# Fitting a minibinder to replication protein A

How can a small helical protein cover a surface where oily aromatic rings lie among charged side chains and stretches of loop backbone? Burying the rings shields them from water, but any polar group buried along with them needs a new partner. That is the problem posed by this site on the replication protein A 70 kDa DNA-binding subunit from Striga asiatica.

The target: MARFFGTLADVNRATQPFLTLRVVCILESNFELQSNNNIQILFHDEHGSRINAIIRSPSVGLYQDVFKLGKVYVIHNYNVEFNNQRINTTGNRWMLVLNSRTKIYSRAMETFHQH

The starting minibinder, 71 residues long: SEYKKYLKNAKRGVEIFEDVLEQGKVEDLLDDLKEYKKEFKKEGKKFKKVEKYYLGELNKLEKAFEKAKNQ

Computed backbone of the complex, before any changes:
Amino acid sequence: MARFFGTLADVNRATQPFLTLRVVCILESNFELQSNNNIQILFHDEHGSRINAIIRSPSVGLYQDVFKLGKVYVIHNYNVEFNNQRINTTGNRWMLVLNSRTKIYSRAMETFHQH
Amino acid sequence: SEYKKYLKNAKRGVEIFEDVLEQGKVEDLLDDLKEYKKEFKKEGKKFKKVEKYYLGELNKLEKAFEKAKNQ
Repeated sequence: MARFFGTLADVNRATQPFLTLRVVCILESNFELQSNNNIQILFHDEHGSRINAIIRSPSVGLYQDVFKLGKVYVIHNYNVEFNNQRINTTGNRWMLVLNSRTKIYSRAMETFHQH
Repeated sequence: SEYKKYLKNAKRGVEIFEDVLEQGKVEDLLDDLKEYKKEFKKEGKKFKKVEKYYLGELNKLEKAFEKAKNQ
């Protein structure tokens, strides 16, 4: 089956399905002397796998009020990069990159079960 | 099993497209819904009863997407 809808286990540079992800943490970087502010988001999927996502300039403004802590979203048309952060608490070798082409839809009343 | 995976994907797909319709954000996903239906039919040749049922649901959603897009 084509994995049109998938989980974080399906993600790599060649395969980017629609993902259903819950926001765990949002970190905004705003340095006065730099023009490359970013937003970083920690997500998890329904299986409890985690991934970091980054939103870089110039896309940051598009995302100022999009993601809310604890809410669930369907995310499509994102890019994937190797996660080269020094501390990778997710254990995921990949990182999502969200941009102006990325489509984001909230899931009403959806709750992931944490077991 | 292939059957359980096909069924789970069908239920998930319908739920997601329903949520998108309720949000009124149908324009961005109408082409994706059409492509999903195409792949769903291709994968469903082994599971005709499940395919028939969920294809009916997807067809209803596509019509609703078209109507909402034109408003």

All structures and binding effects here come from calculation, not experiment. Every change is made in the binder, and each mutant is compared with the template, the best design up to that point.

## The first helix and the loop beyond it

What does N9Q do in the binder's first helix? Predicted binding is about the same. Asn9 rests against the target's Met1, while the longer glutamine also reaches Phe5 and hydrogen-bonds to its backbone. The added reach brings no clear benefit here, and the template stays.

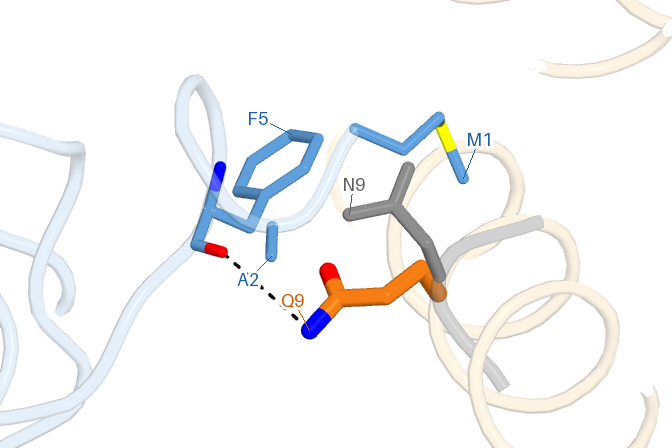
N9Q near target Met1, Ala2 and Phe5, with the old side chain gray, the new one orange and target residues blue. In every panel, a dashed line is a polar contact in that particular model; some don't hold up in repeat predictions, and the text doesn't count them.

How does I16L, which only moves a branch, fare? Computed binding hardly shifts. Leucine keeps the target's Phe5 and Val74 and trades Arg107 for Phe18 and Tyr105, while binder Phe17 and Glu35 lose their contacts. Gains and losses may cancel, and Ile16 remains.

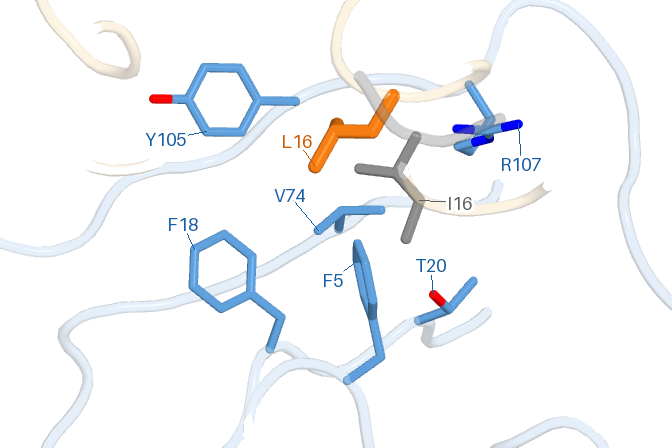
I16L among target Phe5, Phe18, Val74, Tyr105 and Arg107.

What about E15S? Predicted binding is stronger. Glu15 forms a salt bridge with the target's Arg107, whereas Ser15 hydrogen-bonds to it through side chain and backbone. Binder Arg12 also settles against target Phe5. A small polar group may suit this spot better than a long, flexible acid. This mutant becomes the template.

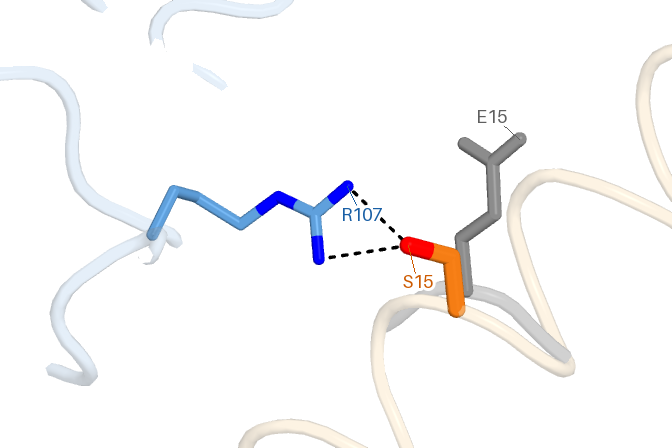
E15S beside target Arg107.

Suppose S15A is combined with D28N in the loop? The pair is disfavored by the calculation and dropped. It removes the hydroxyl that bonds to target Arg107 and the negative charge beside target Lys103. The mutant cannot be placed reliably on the target, so its contacts are unknown, and neither change can be singled out.

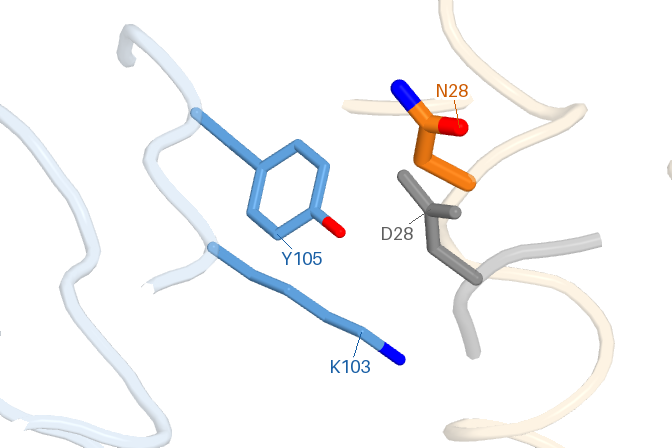
D28N with target Lys103 and Tyr105.

## The target's N-terminal loop

What happens when N9Q comes with Y36F in the second helix? Computed binding goes up, and both changes enter the template. Gln9 hydrogen-bonds to the target backbone at Ala2 and Phe5. Phe36 touches the same target residues as tyrosine, Met1, Phe4 and Phe5, without bringing a hydroxyl among them. Binder Glu39 also meets Met1. This mutant alone cannot divide the credit.

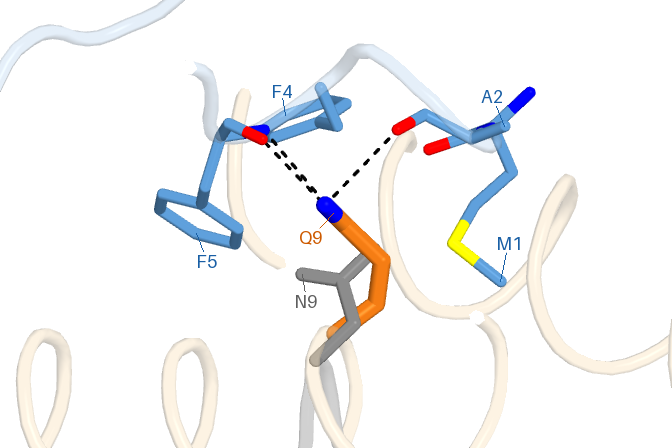
N9Q beside target Met1, Ala2, Phe4 and Phe5.

How does F36M compare? Predicted affinity is lower, so Phe36 stays. Methionine still touches the target's Phe4 and Phe5, but both it and binder Glu39 lose Met1, while binder Glu35 gains Phe4. A flexible chain probably fits these rings less well than a flat, rigid one.

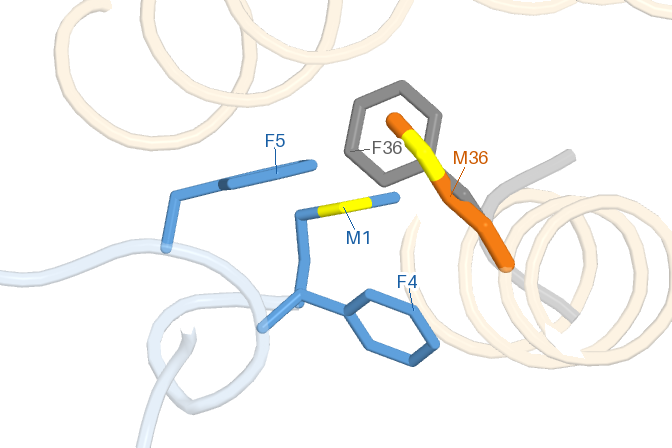
F36M against target Met1, Phe4 and Phe5.

What follows from R12I in the first helix? This mutant is expected to be a stronger binder and takes over as template. Arg12 lies against target Phe5 and forms a salt bridge with target Glu46. Isoleucine keeps only the ring contact, and binder Glu35 picks up target Phe4. Compact nonpolar cover for Phe5 seems to be worth more than the charge pair.

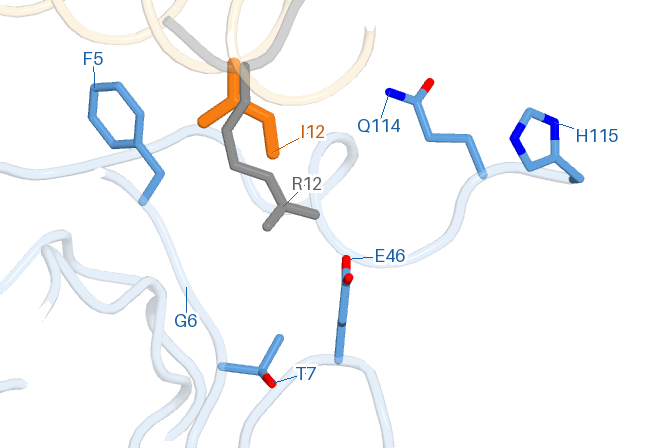
R12I near target Phe5, Gly6, Thr7 and Glu46.

And F36Y, which restores the hydroxyl? Computed binding goes down, and the template keeps phenylalanine. Either ring lies against the target's Phe4 and Phe5, and binder Gln23 even gains contact with target Ser106. The contacts do not explain the drop, though moving a hydroxyl out of water into a nonpolar patch could.

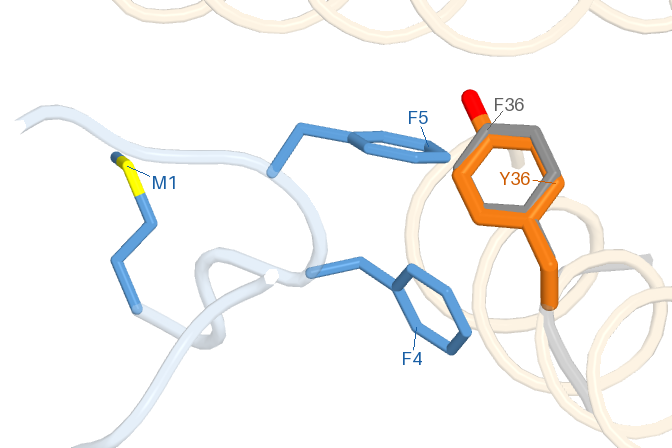
F36Y against target Met1, Phe4 and Phe5.

## Along both interface helices

What do V20M and E43R do together? Predicted affinity is essentially unchanged, and neither is kept. Met20 touches target Tyr105 just as valine does. Position 43 trades contact with target Met1 for a hydrogen bond to the Ala2 backbone, and binder Ile16 loses target Arg107. The changes could each be neutral or could offset one another.

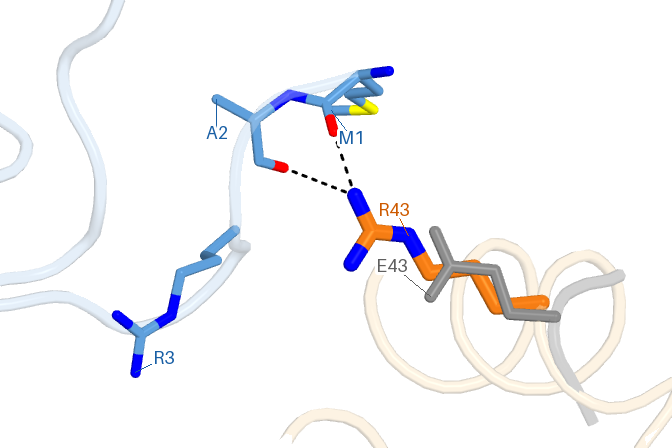
E43R near target Met1, Ala2 and Arg3.

What if I16L is paired with E39H? Predicted binding is weaker, so the template stands. Leucine adds target Phe18 to its partners, and His39 rests on target Phe4, which glutamate only grazes. Elsewhere, binder Phe17 loses target Phe5, and the binder loop rearranges: Lys25 leaves target Tyr105, and Asp28 moves there from Lys103. Those shifts may outweigh the local gains.

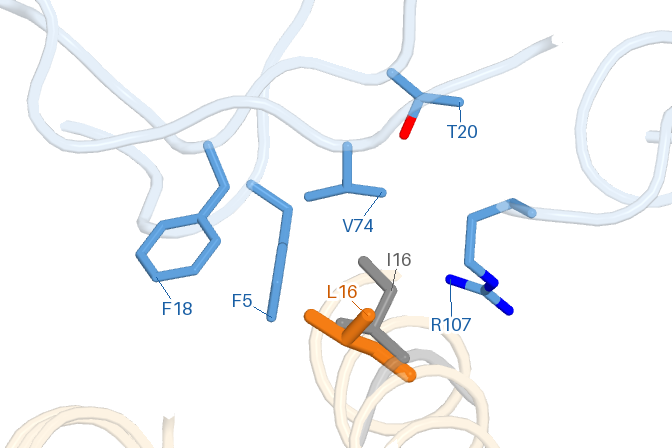
I16L among target Phe5, Phe18, Val74 and Arg107.

How do the larger side chains of V20F and D32E fare? The calculation disfavors the pair, and it is set aside. Phe20 adds target Val74 to its Tyr105 contact, and Glu32 adds target His76 to Phe18. Yet binder Asp28 and Leu29 lose target Lys103 and Phe18, respectively. Extra bulk at either position may push these neighbors away.

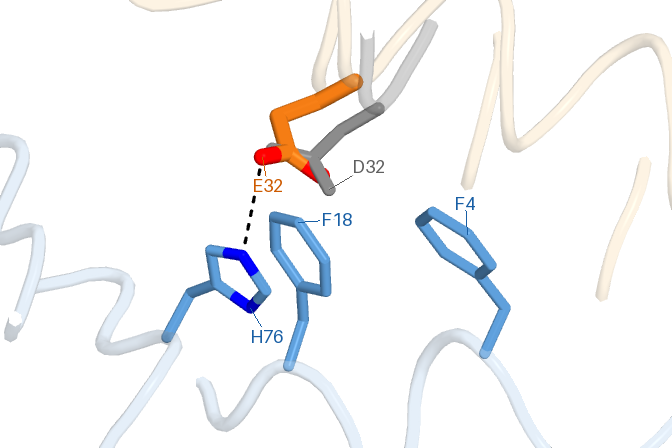
D32E beside target Phe4, Phe18 and His76.

What does Q9N do in the present template? Predicted affinity is lower, and Gln9 stays. Asparagine touches only target Met1, giving up both the Phe5 contact and the hydrogen bond to its backbone. Glutamine's extra length appears useful here. Since it made little difference in the starting design, its value probably depends on its neighbors.

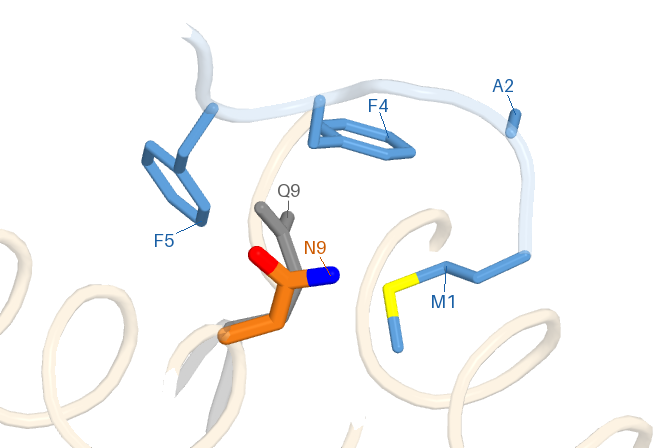
Q9N beside target Met1, Ala2, Phe4 and Phe5.

And shortening an acid with E43D? Computed binding stays about level. Aspartate keeps glutamate's contact with target Met1 and adds a hydrogen bond to its backbone. A bond to a presumably mobile chain end may be worth little, and Glu43 remains.

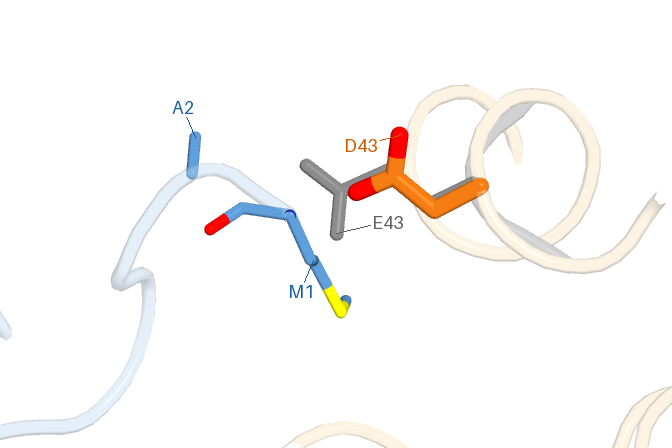
E43D near target Met1 and Ala2.

## The strand face, the rim and the third helix

What comes of I16L with L29V? The pair is favored by the calculation and joins the template. Leu16 adds target Tyr105 to Phe5, Val74 and Arg107. The smaller Val29 withdraws from target Phe18 and only brushes Tyr105, to which binder Asp32 now hydrogen-bonds. Binder Glu39 gains target Phe4, while Phe17 and Asp28 give up side-chain packing. Leucine brought no advantage in earlier mutants, so valine may make room for a better fit, but it is never tested alone.

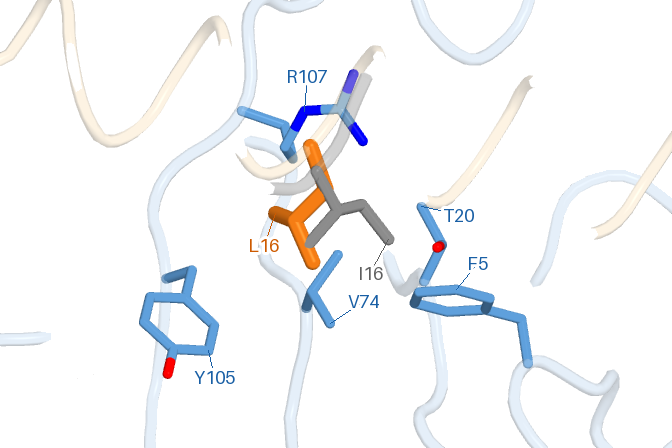
I16L among target Phe5, Val74, Tyr105 and Arg107.

What about D28E in the binder's loop? This is expected to be a weaker binder, and Asp28 is retained. Both residues hydrogen-bond through their backbone to target Lys103, so the contacts offer no explanation. The shorter aspartate may better support the loop's shape.

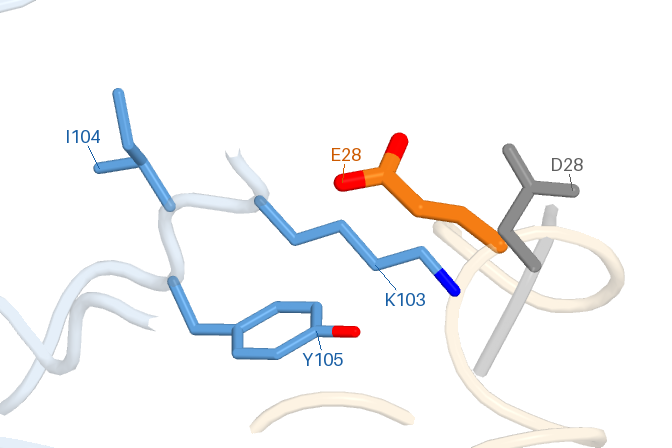
D28E beside target Lys103, Ile104 and Tyr105.

How does E39H fare on its own? Predicted binding is stronger, making this the template. Glutamate touches target Phe4, whereas histidine lies against both Phe4 and Arg3. Its flat, polar ring plausibly suits an edge that is part aromatic and part charged. The same change was in a disfavored pair earlier, so context seems to matter.

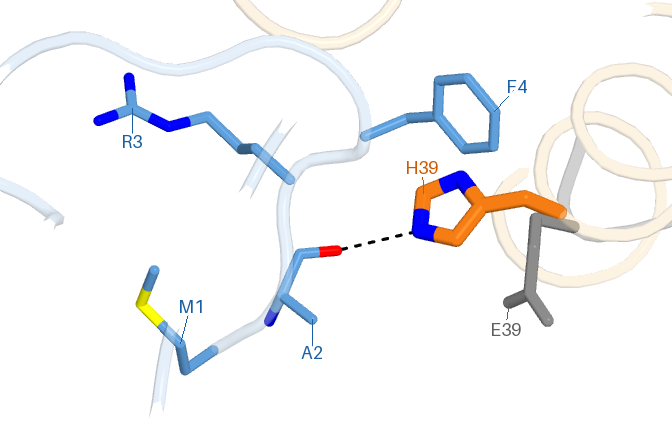
E39H near target Met1, Ala2, Arg3 and Phe4.

What does V50A do in the third helix? Computed binding goes down, and Val50 stays. Neither residue makes lasting contact with the target, so the interface does not explain this. Valine may help hold the binder's helices in position.

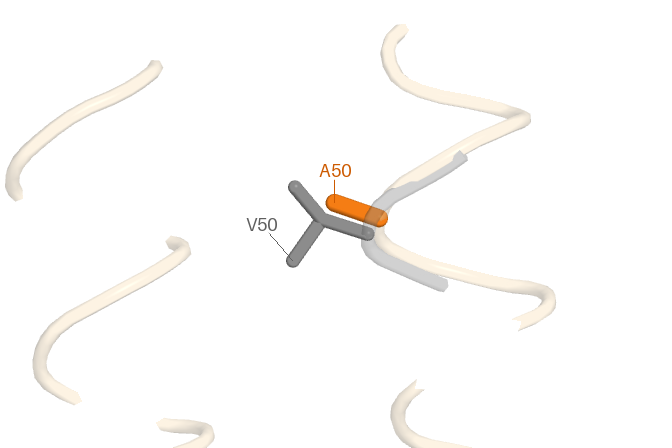
V50A, with no target residue close enough to draw.

And S15E together with V50A? Predicted affinity is lower, and both are discarded. Glu15 only skims target Arg107, where serine makes a hydrogen bond. Binder Leu16 also loses Arg107, while His39 gains target Ala2. This fits the earlier preference for serine, but V50A is disfavored by itself and could account for the drop.

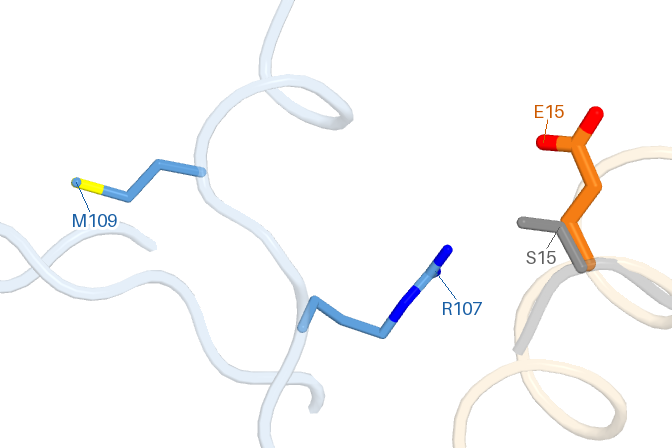
S15E near target Arg107 and Met109.

## The whole interface

The best design carries N9Q, R12I, E15S, I16L, L29V, Y36F and E39H. Its predicted binding is far stronger than that of the starting design, and its interface is modelled with confidence.

Its sequence: SEYKKYLKQAKIGVSLFEDVLEQGKVEDVLDDLKEFKKHFKKEGKKFKKVEKYYLGELNKLEKAFEKAKNQ

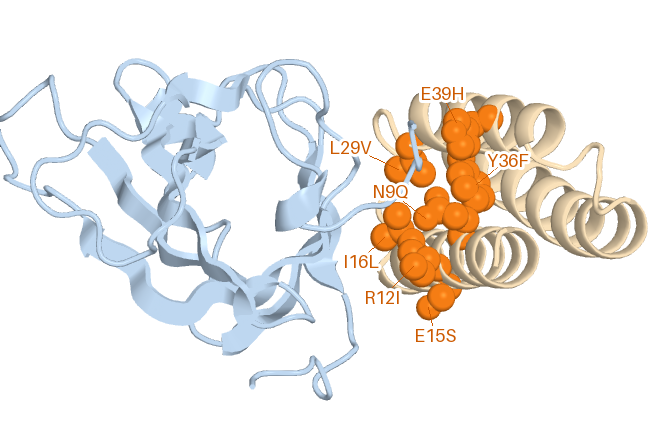
The final complex, with the target pale blue, the binder pale orange and side chains that differ from the start as orange spheres.

So what does this target want? The predictions favor nonpolar cover for its Phe4, Phe5, Val74 and Tyr105, supplied by binder Ile12, Leu16, Val20 and Phe36, with Leu16 accompanied by the small Val29. At position 36, they prefer phenylalanine to both tyrosine and methionine.

Around that core, they favor polar groups of suitable reach. Binder Gln9 bonds to the target's N-terminal backbone, Ser15 to Arg107, and His39 lies against Arg3 and Phe4. In the final model, binder Asp19 pairs with target Arg107, and Asp32 links target His76, Lys103 and Tyr105, though neither acid is tested alone. Position 43 seems tolerant.

The predictions advise against shortening binder Gln9, lengthening Asp28, enlarging positions 20 and 32 together, or trimming Val50. They also give no reason to insist on salt bridges at positions 12 and 15, where uncharged side chains that fit the surface are favored.